# Side-chain swaps in a minibinder against phosphinothricin acetyltransferase

The target was phosphinothricin acetyltransferase.

Target sequence: MTEARESDLESIAEIYGHYVRHSLATFDEVAPPVDAWRHKLEDVRARGLPFLVVRDAGAVLGFAYAAPFRPKPAYRYTVEDTVYVAPGQGGRGIGRLLLTDVIRRSAEAGMNRMIAVITDVGDPASARLHRGLGFTEAGRLTAVGYKQDRWIDTVLLQRDLARDAR

Starting binder sequence: SDYYKNMSDDDLLHLMMVYFLDFLNENGIKLKPKYSDEDYEKFEKFVFSKSKYLSDEQIKKGVKLVREKGEDFLKKLFGEETWKKLEKQ

Predicted structure:
């Protein structure tokens, strides 16, 4: 598992584009091009936040990053995570490894909270992953998305990145 | 309750495997099925130098978990075919 590089961006775009076209896991309906991912990588890096990939024999198996939760300055210590595993690579612990390190590196960067914004689509895998890493439910937004002829809820989970006093 | 204070052994293993992969990368050590006692001693020192969140007891326990369960963790992550290739190196 390493920091993402420009050479990973085509694979990242392909993985995400699969979920755009074939799932309700994202509310995007048009797959972002490689250039949009390049800008995302540059922005995440400029902020000192993690953008990570897991590779096996040169193949990208998954990616994850932390980015600002919202643009208003008061949110500057709150990040949102993104985690995607390549289609067919689920159940191998890739997502948990990625999210564990995104959490660790975001905390080291001085972030206070991490938010997960999860579409409620009947597959509990993302919510289960996040809850297993210390996220707790912060709320539910009912019927806020519309995709594939379905109204979709968003579940908001959050995690403390601050440390207890020793 | 606090996540770091109340980690299960499985949670601790996952965090320590993140540190272990960082340790291997920073030291140019390739993945292999087995590591020496000296490698694990260096890994322990690496975690002590990097971690801001784990107690001394958690780090020592975590290194033990990596020794005992790290091979199976990596087999699951990379799959049997890749792991067989590593065993032949």

Nothing was measured experimentally; all structures and effects on binding were computed predictions.

## Step 1: Y4A

Tyr4, in the binder's first helix, rested against target Arg163 and was swapped for alanine. The variant was predicted to be a far poorer binder than the starting sequence, which remained the working design. It could not be placed reliably on the target. A methyl group was presumably too small to replace the packing surface of the ring.

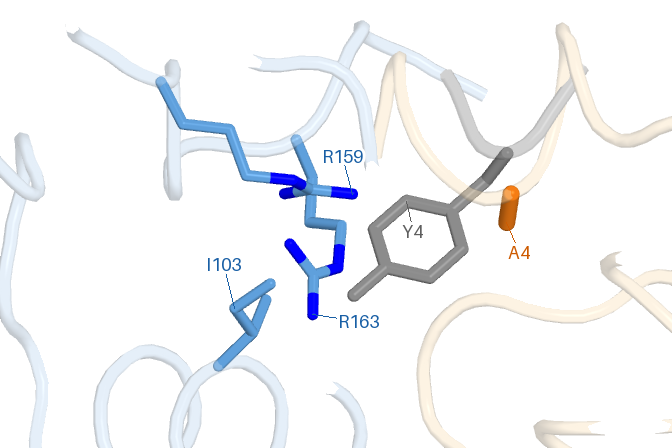
Y4A overlaid on the earlier pose, with the old side chain in gray, the new one in orange and target Ile103, Arg159 and Arg163 in blue. Only one of the repeated predictions is pictured each time, with dashes for its possible hydrogen bonds; the discussion ignores those that don't recur across predictions.

## Step 2: Y19M

Methionine replaced Tyr19, which lay against target Arg104 from the binder's second helix. After Y19M, the binder showed a predicted loss in affinity relative to the working design, and the swap was dropped. No dependable binding arrangement emerged. A flexible side chain may support the flat guanidinium group of arginine less well than a broad tyrosine ring.

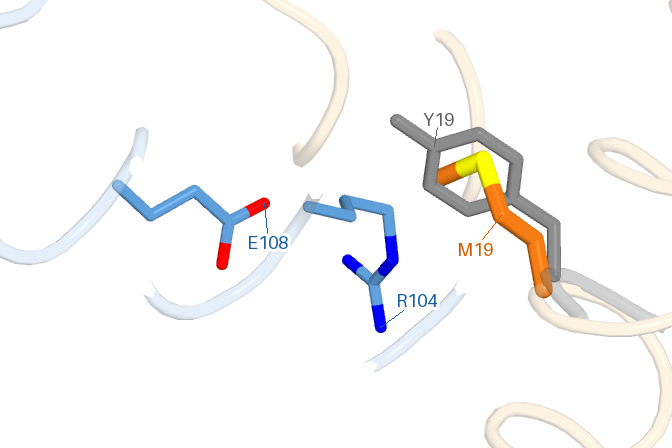
Y19M beside target Arg104 and Glu108.

## Step 3: D10Y

Asp10, in the binder's second helix, formed a salt bridge with target Arg96. When tyrosine was put in its place, computed affinity fell, so aspartate stayed. The variant's position on the target was uncertain, leaving it unclear whether the lost charge or the added bulk was responsible.

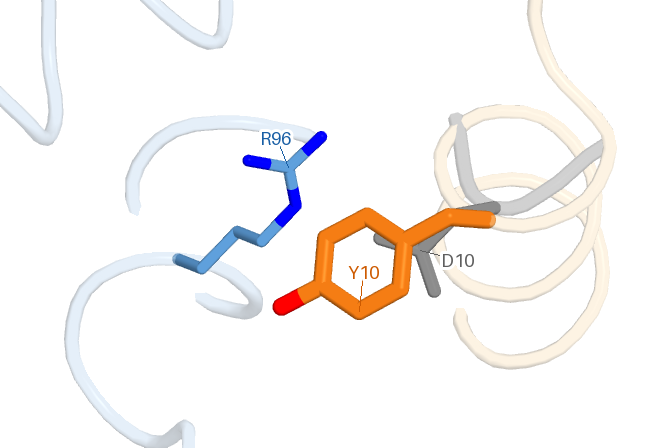
D10Y shown with target Arg96.

## Step 4: L77D

Leu77, in the binder's fourth helix, was changed to aspartate. Its side chain had touched target Ile94 and Leu97, and its backbone had hydrogen-bonded to target Arg92. L77D was predicted to impair binding severely and was discarded. No convincing complex was obtained, plausibly because burying a carboxylate against hydrophobic residues strips it of water without compensation.

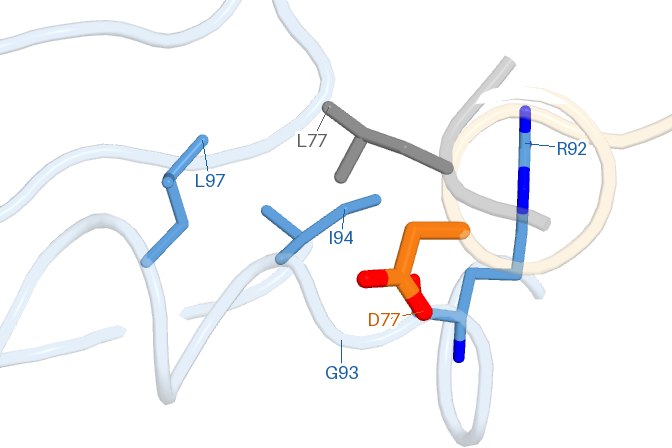
L77D superimposed on the earlier pose, among target Arg92, Gly93, Ile94 and Leu97.

## Step 5: Y53L

Leucine was substituted for Tyr53, a binder loop residue that lay against target Glu108 and Arg163 and hydrogen-bonded to both, reaching Glu108 at its backbone. The modelling suggested that Y53L left affinity higher, and the variant became the working design.

Leu53 settled against target Arg104 and Asp164, while binder Thr82 gained packing against target Asp56. The smaller side chain may have fitted this site more easily, and the surrendered hydrogen bonds may have been worth little where water could compete for them.

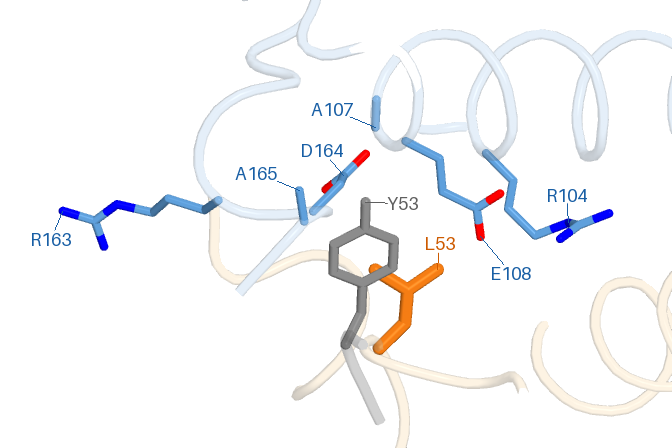
Y53L with target Arg104, Ala107, Glu108, Arg163, Asp164 and Ala165.

## Step 6: H14D

His14, in the binder's second helix, leaned on target Arg96 and was exchanged for aspartate. The result was expected to be a much poorer binder than the working design and was set aside.

Asp14 stayed against Arg96 and formed a salt bridge with it, but binder Asp10 lost its own bridge to that arginine, and binder Thr82 lost its packing against target Asp56. Another carboxylate near binder Asp10 and Asp11 probably crowded like charges around the same partner.

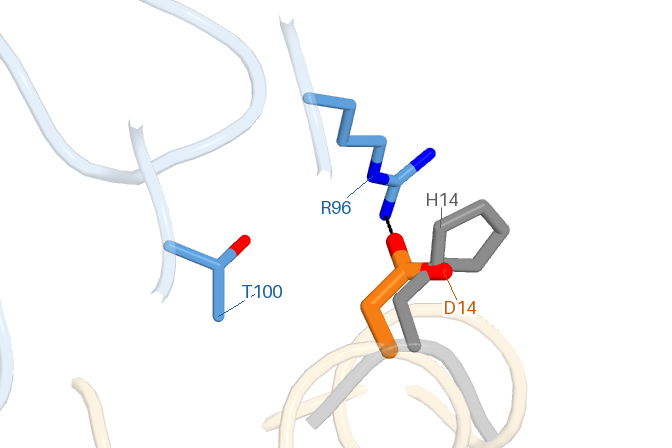
H14D next to target Arg96 and Thr100.

## Step 7: N25E

Asn25, further along the binder's second helix, hydrogen-bonded to the backbone of target Met1. After its replacement by glutamate, the binder showed a loss in modelled affinity, and asparagine was retained. Glu25 only grazed target Thr2. The missing hydrogen bond was the likely cause, since glutamate is longer than asparagine and lacks its amide donor.

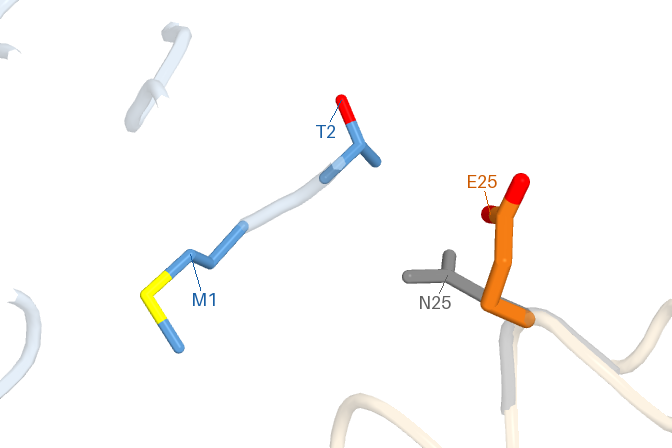
N25E near target Met1 and Thr2.

## Step 8: L77I

Binder Leu77, still touching target Ile94 and Leu97 and bonded through its backbone to target Arg92, was next swapped for isoleucine. When this isomer was put in, predicted affinity rose, and L77I joined Y53L in the working design.

Ile77 sat against target Gly93 and Ile94. Neither it nor binder Phe78 kept a backbone hydrogen bond to Arg92, so the gain probably came from shape. Isoleucine is similarly hydrophobic but branches nearer the backbone, which may suit the surface left open by a glycine.

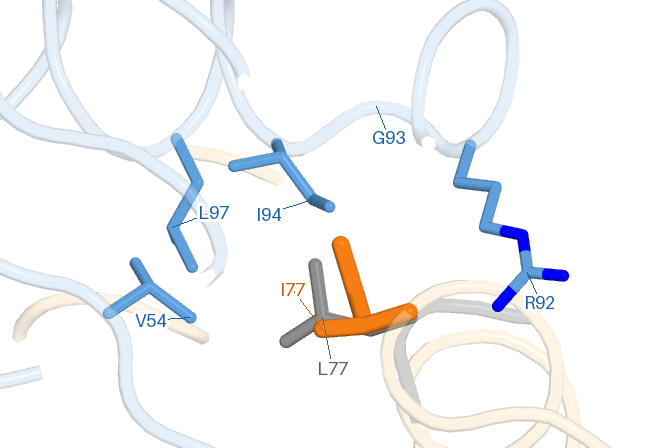
L77I among target Val54, Arg92, Gly93, Ile94 and Leu97.

## Step 9: Y3L

Leucine took the place of Tyr3, which extended from the binder's first helix across target Leu133, Gly134 and Arg159. Y3L was computed to weaken binding greatly and was not kept.

Leu3 made only glancing contact with Arg159, and binder Leu15 came away from target Thr100. Binder Lys76, Ile77 and Phe78 gained backbone hydrogen bonds to target Arg92, which evidently did not compensate. Leucine seemed to lack the reach and flat face needed to cover this patch.

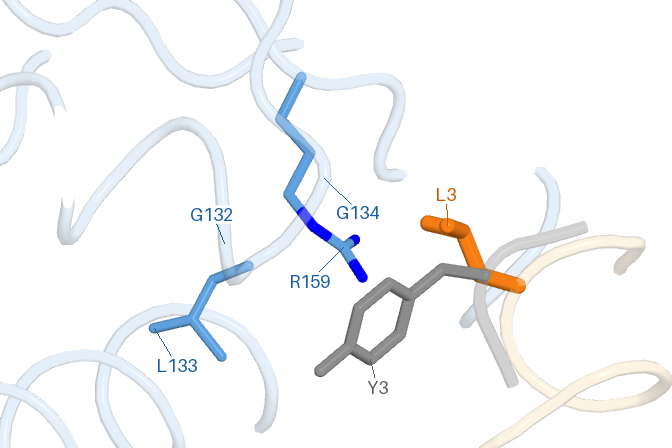
Y3L with target Gly132, Leu133, Gly134 and Arg159.

## Step 10: L15K

Leu15, in the binder's second helix, abutted target Thr100 and was changed to lysine. By prediction, L15K left affinity far lower, so the working design stood. The variant found no well-defined position on the target. Lysine probably brought a charge into a spot suited to nonpolar packing, and the nearby target Arg104 may have repelled it.

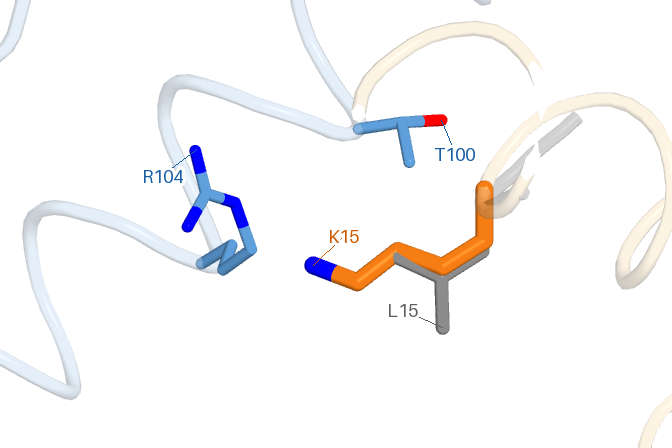
L15K laid over the earlier pose, beside target Thr100 and Arg104.

## Step 11: D11W

Tryptophan replaced Asp11, a residue of the binder's second helix that was salt-bridged to target Arg96. This made for a far poorer predicted binder than the working design, and it was rejected. The modelled complex was too uncertain to interpret, although removing an ion pair and inserting a very large ring could each have contributed.

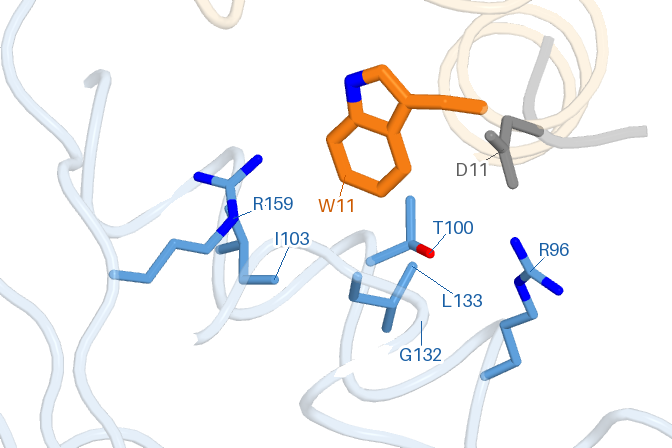
D11W with target Arg96, Thr100, Ile103, Gly132, Leu133 and Arg159.

## Step 12: H14T

Binder His14, which rested on target Arg96, was this time changed to threonine. After H14T, the binder showed a computed gain in affinity, and the swap was carried forward with Y53L and L77I.

Thr14 kept the contact with Arg96 and also met target Thr100, suggesting that a compact, neutral side chain fitted well between them. The salt bridge from binder Asp10 to Arg96 disappeared, as it had with H14D. Its loss alone was therefore unlikely to explain that earlier result, which pointed more towards the added charge.

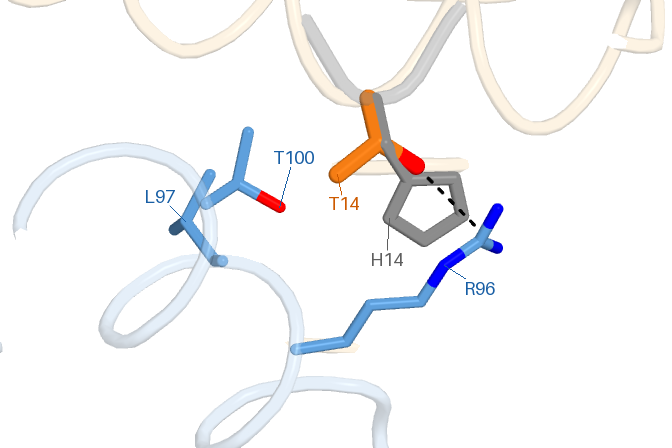
H14T beside target Arg96, Leu97 and Thr100.

## Step 13: Y3Q

Binder Tyr3, lying over target Leu133, Gly134 and Arg159, was swapped for glutamine. With Y3Q in the binder, expected affinity fell sharply, and tyrosine was kept.

Gln3 touched Gly134 and Arg159 and hydrogen-bonded to the Gly134 backbone, but did not engage Leu133. Binder Tyr4 also parted from target Asp164, and binder Phe78 from target Leu61. Since both a nonpolar and a polar replacement had fared badly, the aromatic ring was probably what mattered.

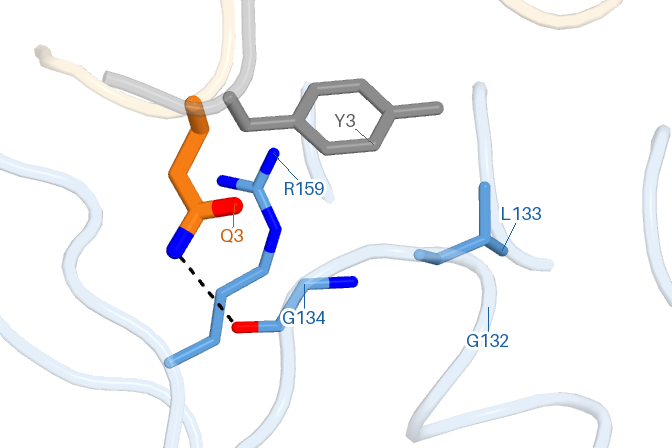
Y3Q near target Gly132, Leu133, Gly134 and Arg159.

## Step 14: Y19H

Histidine was tried in place of binder Tyr19, the second-helix residue in contact with target Arg104. Y19H was predicted to impair binding and was not adopted. His19 still met Arg104, but binder Leu53 no longer did. Taken with Y19M, this suggested that the larger tyrosine ring helped hold the arginine where other binder residues could reach it.

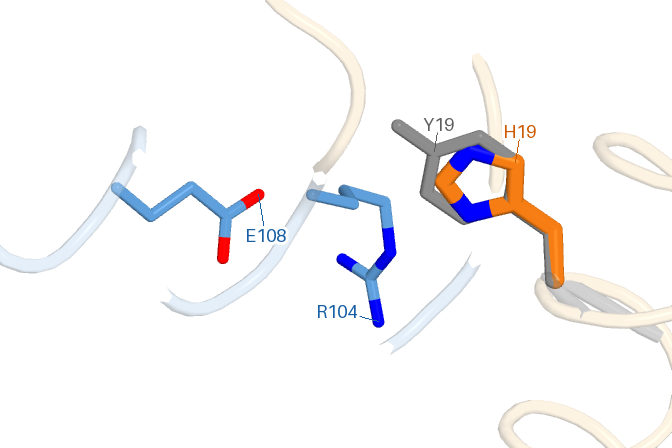
Y19H alongside target Arg104 and Glu108.

## Step 15: S51R

Ser51, a binder loop residue with no persistent target contact, was changed to arginine. S51R appeared to leave modelled affinity lower, and serine remained. Arg51 merely brushed target Glu108 and Asp164, forming no salt bridge, while binder Leu53 lost contact with target Arg104. The long side chain may have disturbed the loop for little electrostatic return.

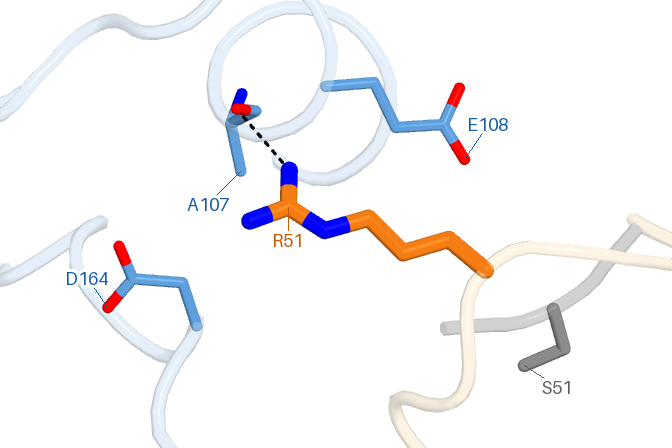
S51R with target Ala107, Glu108 and Asp164.

## Step 16: V18K

Val18, in the binder's second helix, nestled among target Met1, Thr100 and Asp101 and was exchanged for lysine. The variant was computed to be a much poorer binder than the working design and was abandoned. No trustworthy bound arrangement was found. Although Asp101 offered an opposite charge, the site was probably too confined for a long, charged side chain.

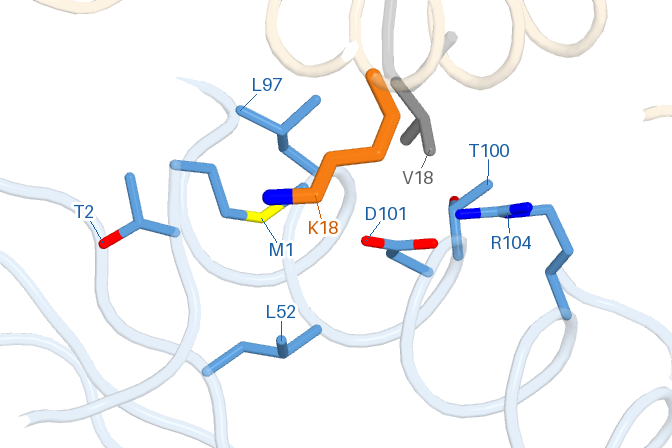
V18K overlaid on the earlier pose, with target residues including Met1, Leu97, Thr100, Asp101 and Arg104.

## Step 17: F73V

Valine replaced Phe73, which pressed on target Leu97 from the binder's fourth helix. After F73V, the binder showed a predicted loss in affinity, and the working design was unchanged. Val73 made no lasting contact with the target; binder Ile77 also left target Gly93, and binder Leu53 left target Arg104. Valine was presumably too short to reach Leu97, which may have shifted the binder's seating.

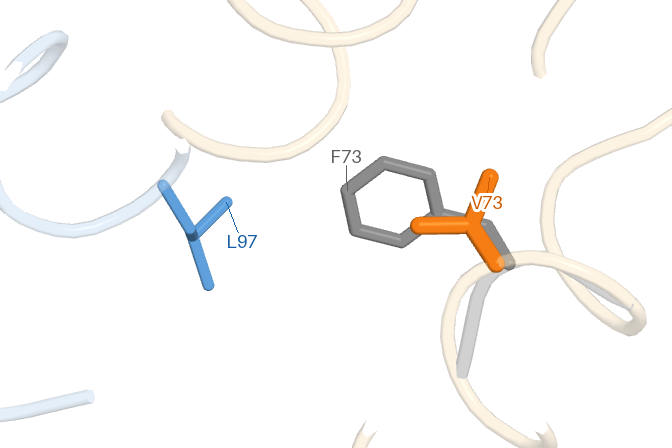
F73V shown with target Leu97.

## The final design: H14T/Y53L/L77I

The best design overall carried H14T/Y53L/L77I. It was predicted to bind far better than the starting design, and its interface was modelled with confidence.

Final binder sequence: SDYYKNMSDDDLLTLMMVYFLDFLNENGIKLKPKYSDEDYEKFEKFVFSKSKLLSDEQIKKGVKLVREKGEDFLKKIFGEETWKKLEKQ

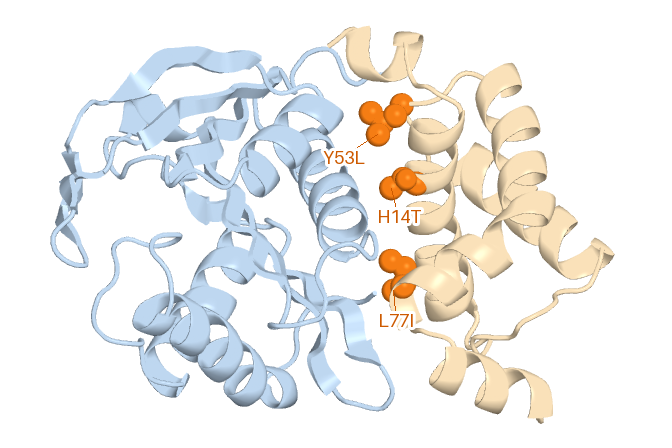
The whole final complex, with the target in pale blue, the binder in pale orange and the side chains changed by H14T/Y53L/L77I as orange spheres.

## What the predictions favored

The predictions favored a binder whose second helix lay along the target helix bearing Arg96 to Arg105. On the binder, this meant an acidic Asp11 paired with target Arg96, a compact, neutral Thr14, nonpolar Leu15 and Val18 against target Thr100, and a full tyrosine ring at position 19 against target Arg104. Binder Asn25, bonded to the target backbone, was preferred to glutamate, and Asp10 to tyrosine, although the latter's partner in that comparison, aspartate, ended without its salt bridge. Binder Leu21 touched target Leu97 and binder Asp22 paired with target Arg104 and Arg105, but neither was varied.

Around this helix, the predictions favored aromatic rings at binder positions 3, 4 and 73. Tyr3 covered target Leu133, Gly134 and Arg159, Tyr4 met the target's C-terminal loop, and Phe73 reached target Leu97. Branched hydrophobic residues were preferred at binder positions 53 and 77, with leucine against target Arg104 and Asp164 and isoleucine against target Gly93 and Ile94.

The swaps to avoid were those that put charge at binder positions 14, 15, 18 or 77, shrank the rings at 3, 4, 19 or 73, replaced Asp11 with a bulky residue, or added arginine at 51. New hydrogen bonds and salt bridges were an unreliable guide to predicted affinity: every retained swap gave up a polar interaction somewhere while making a new packing contact.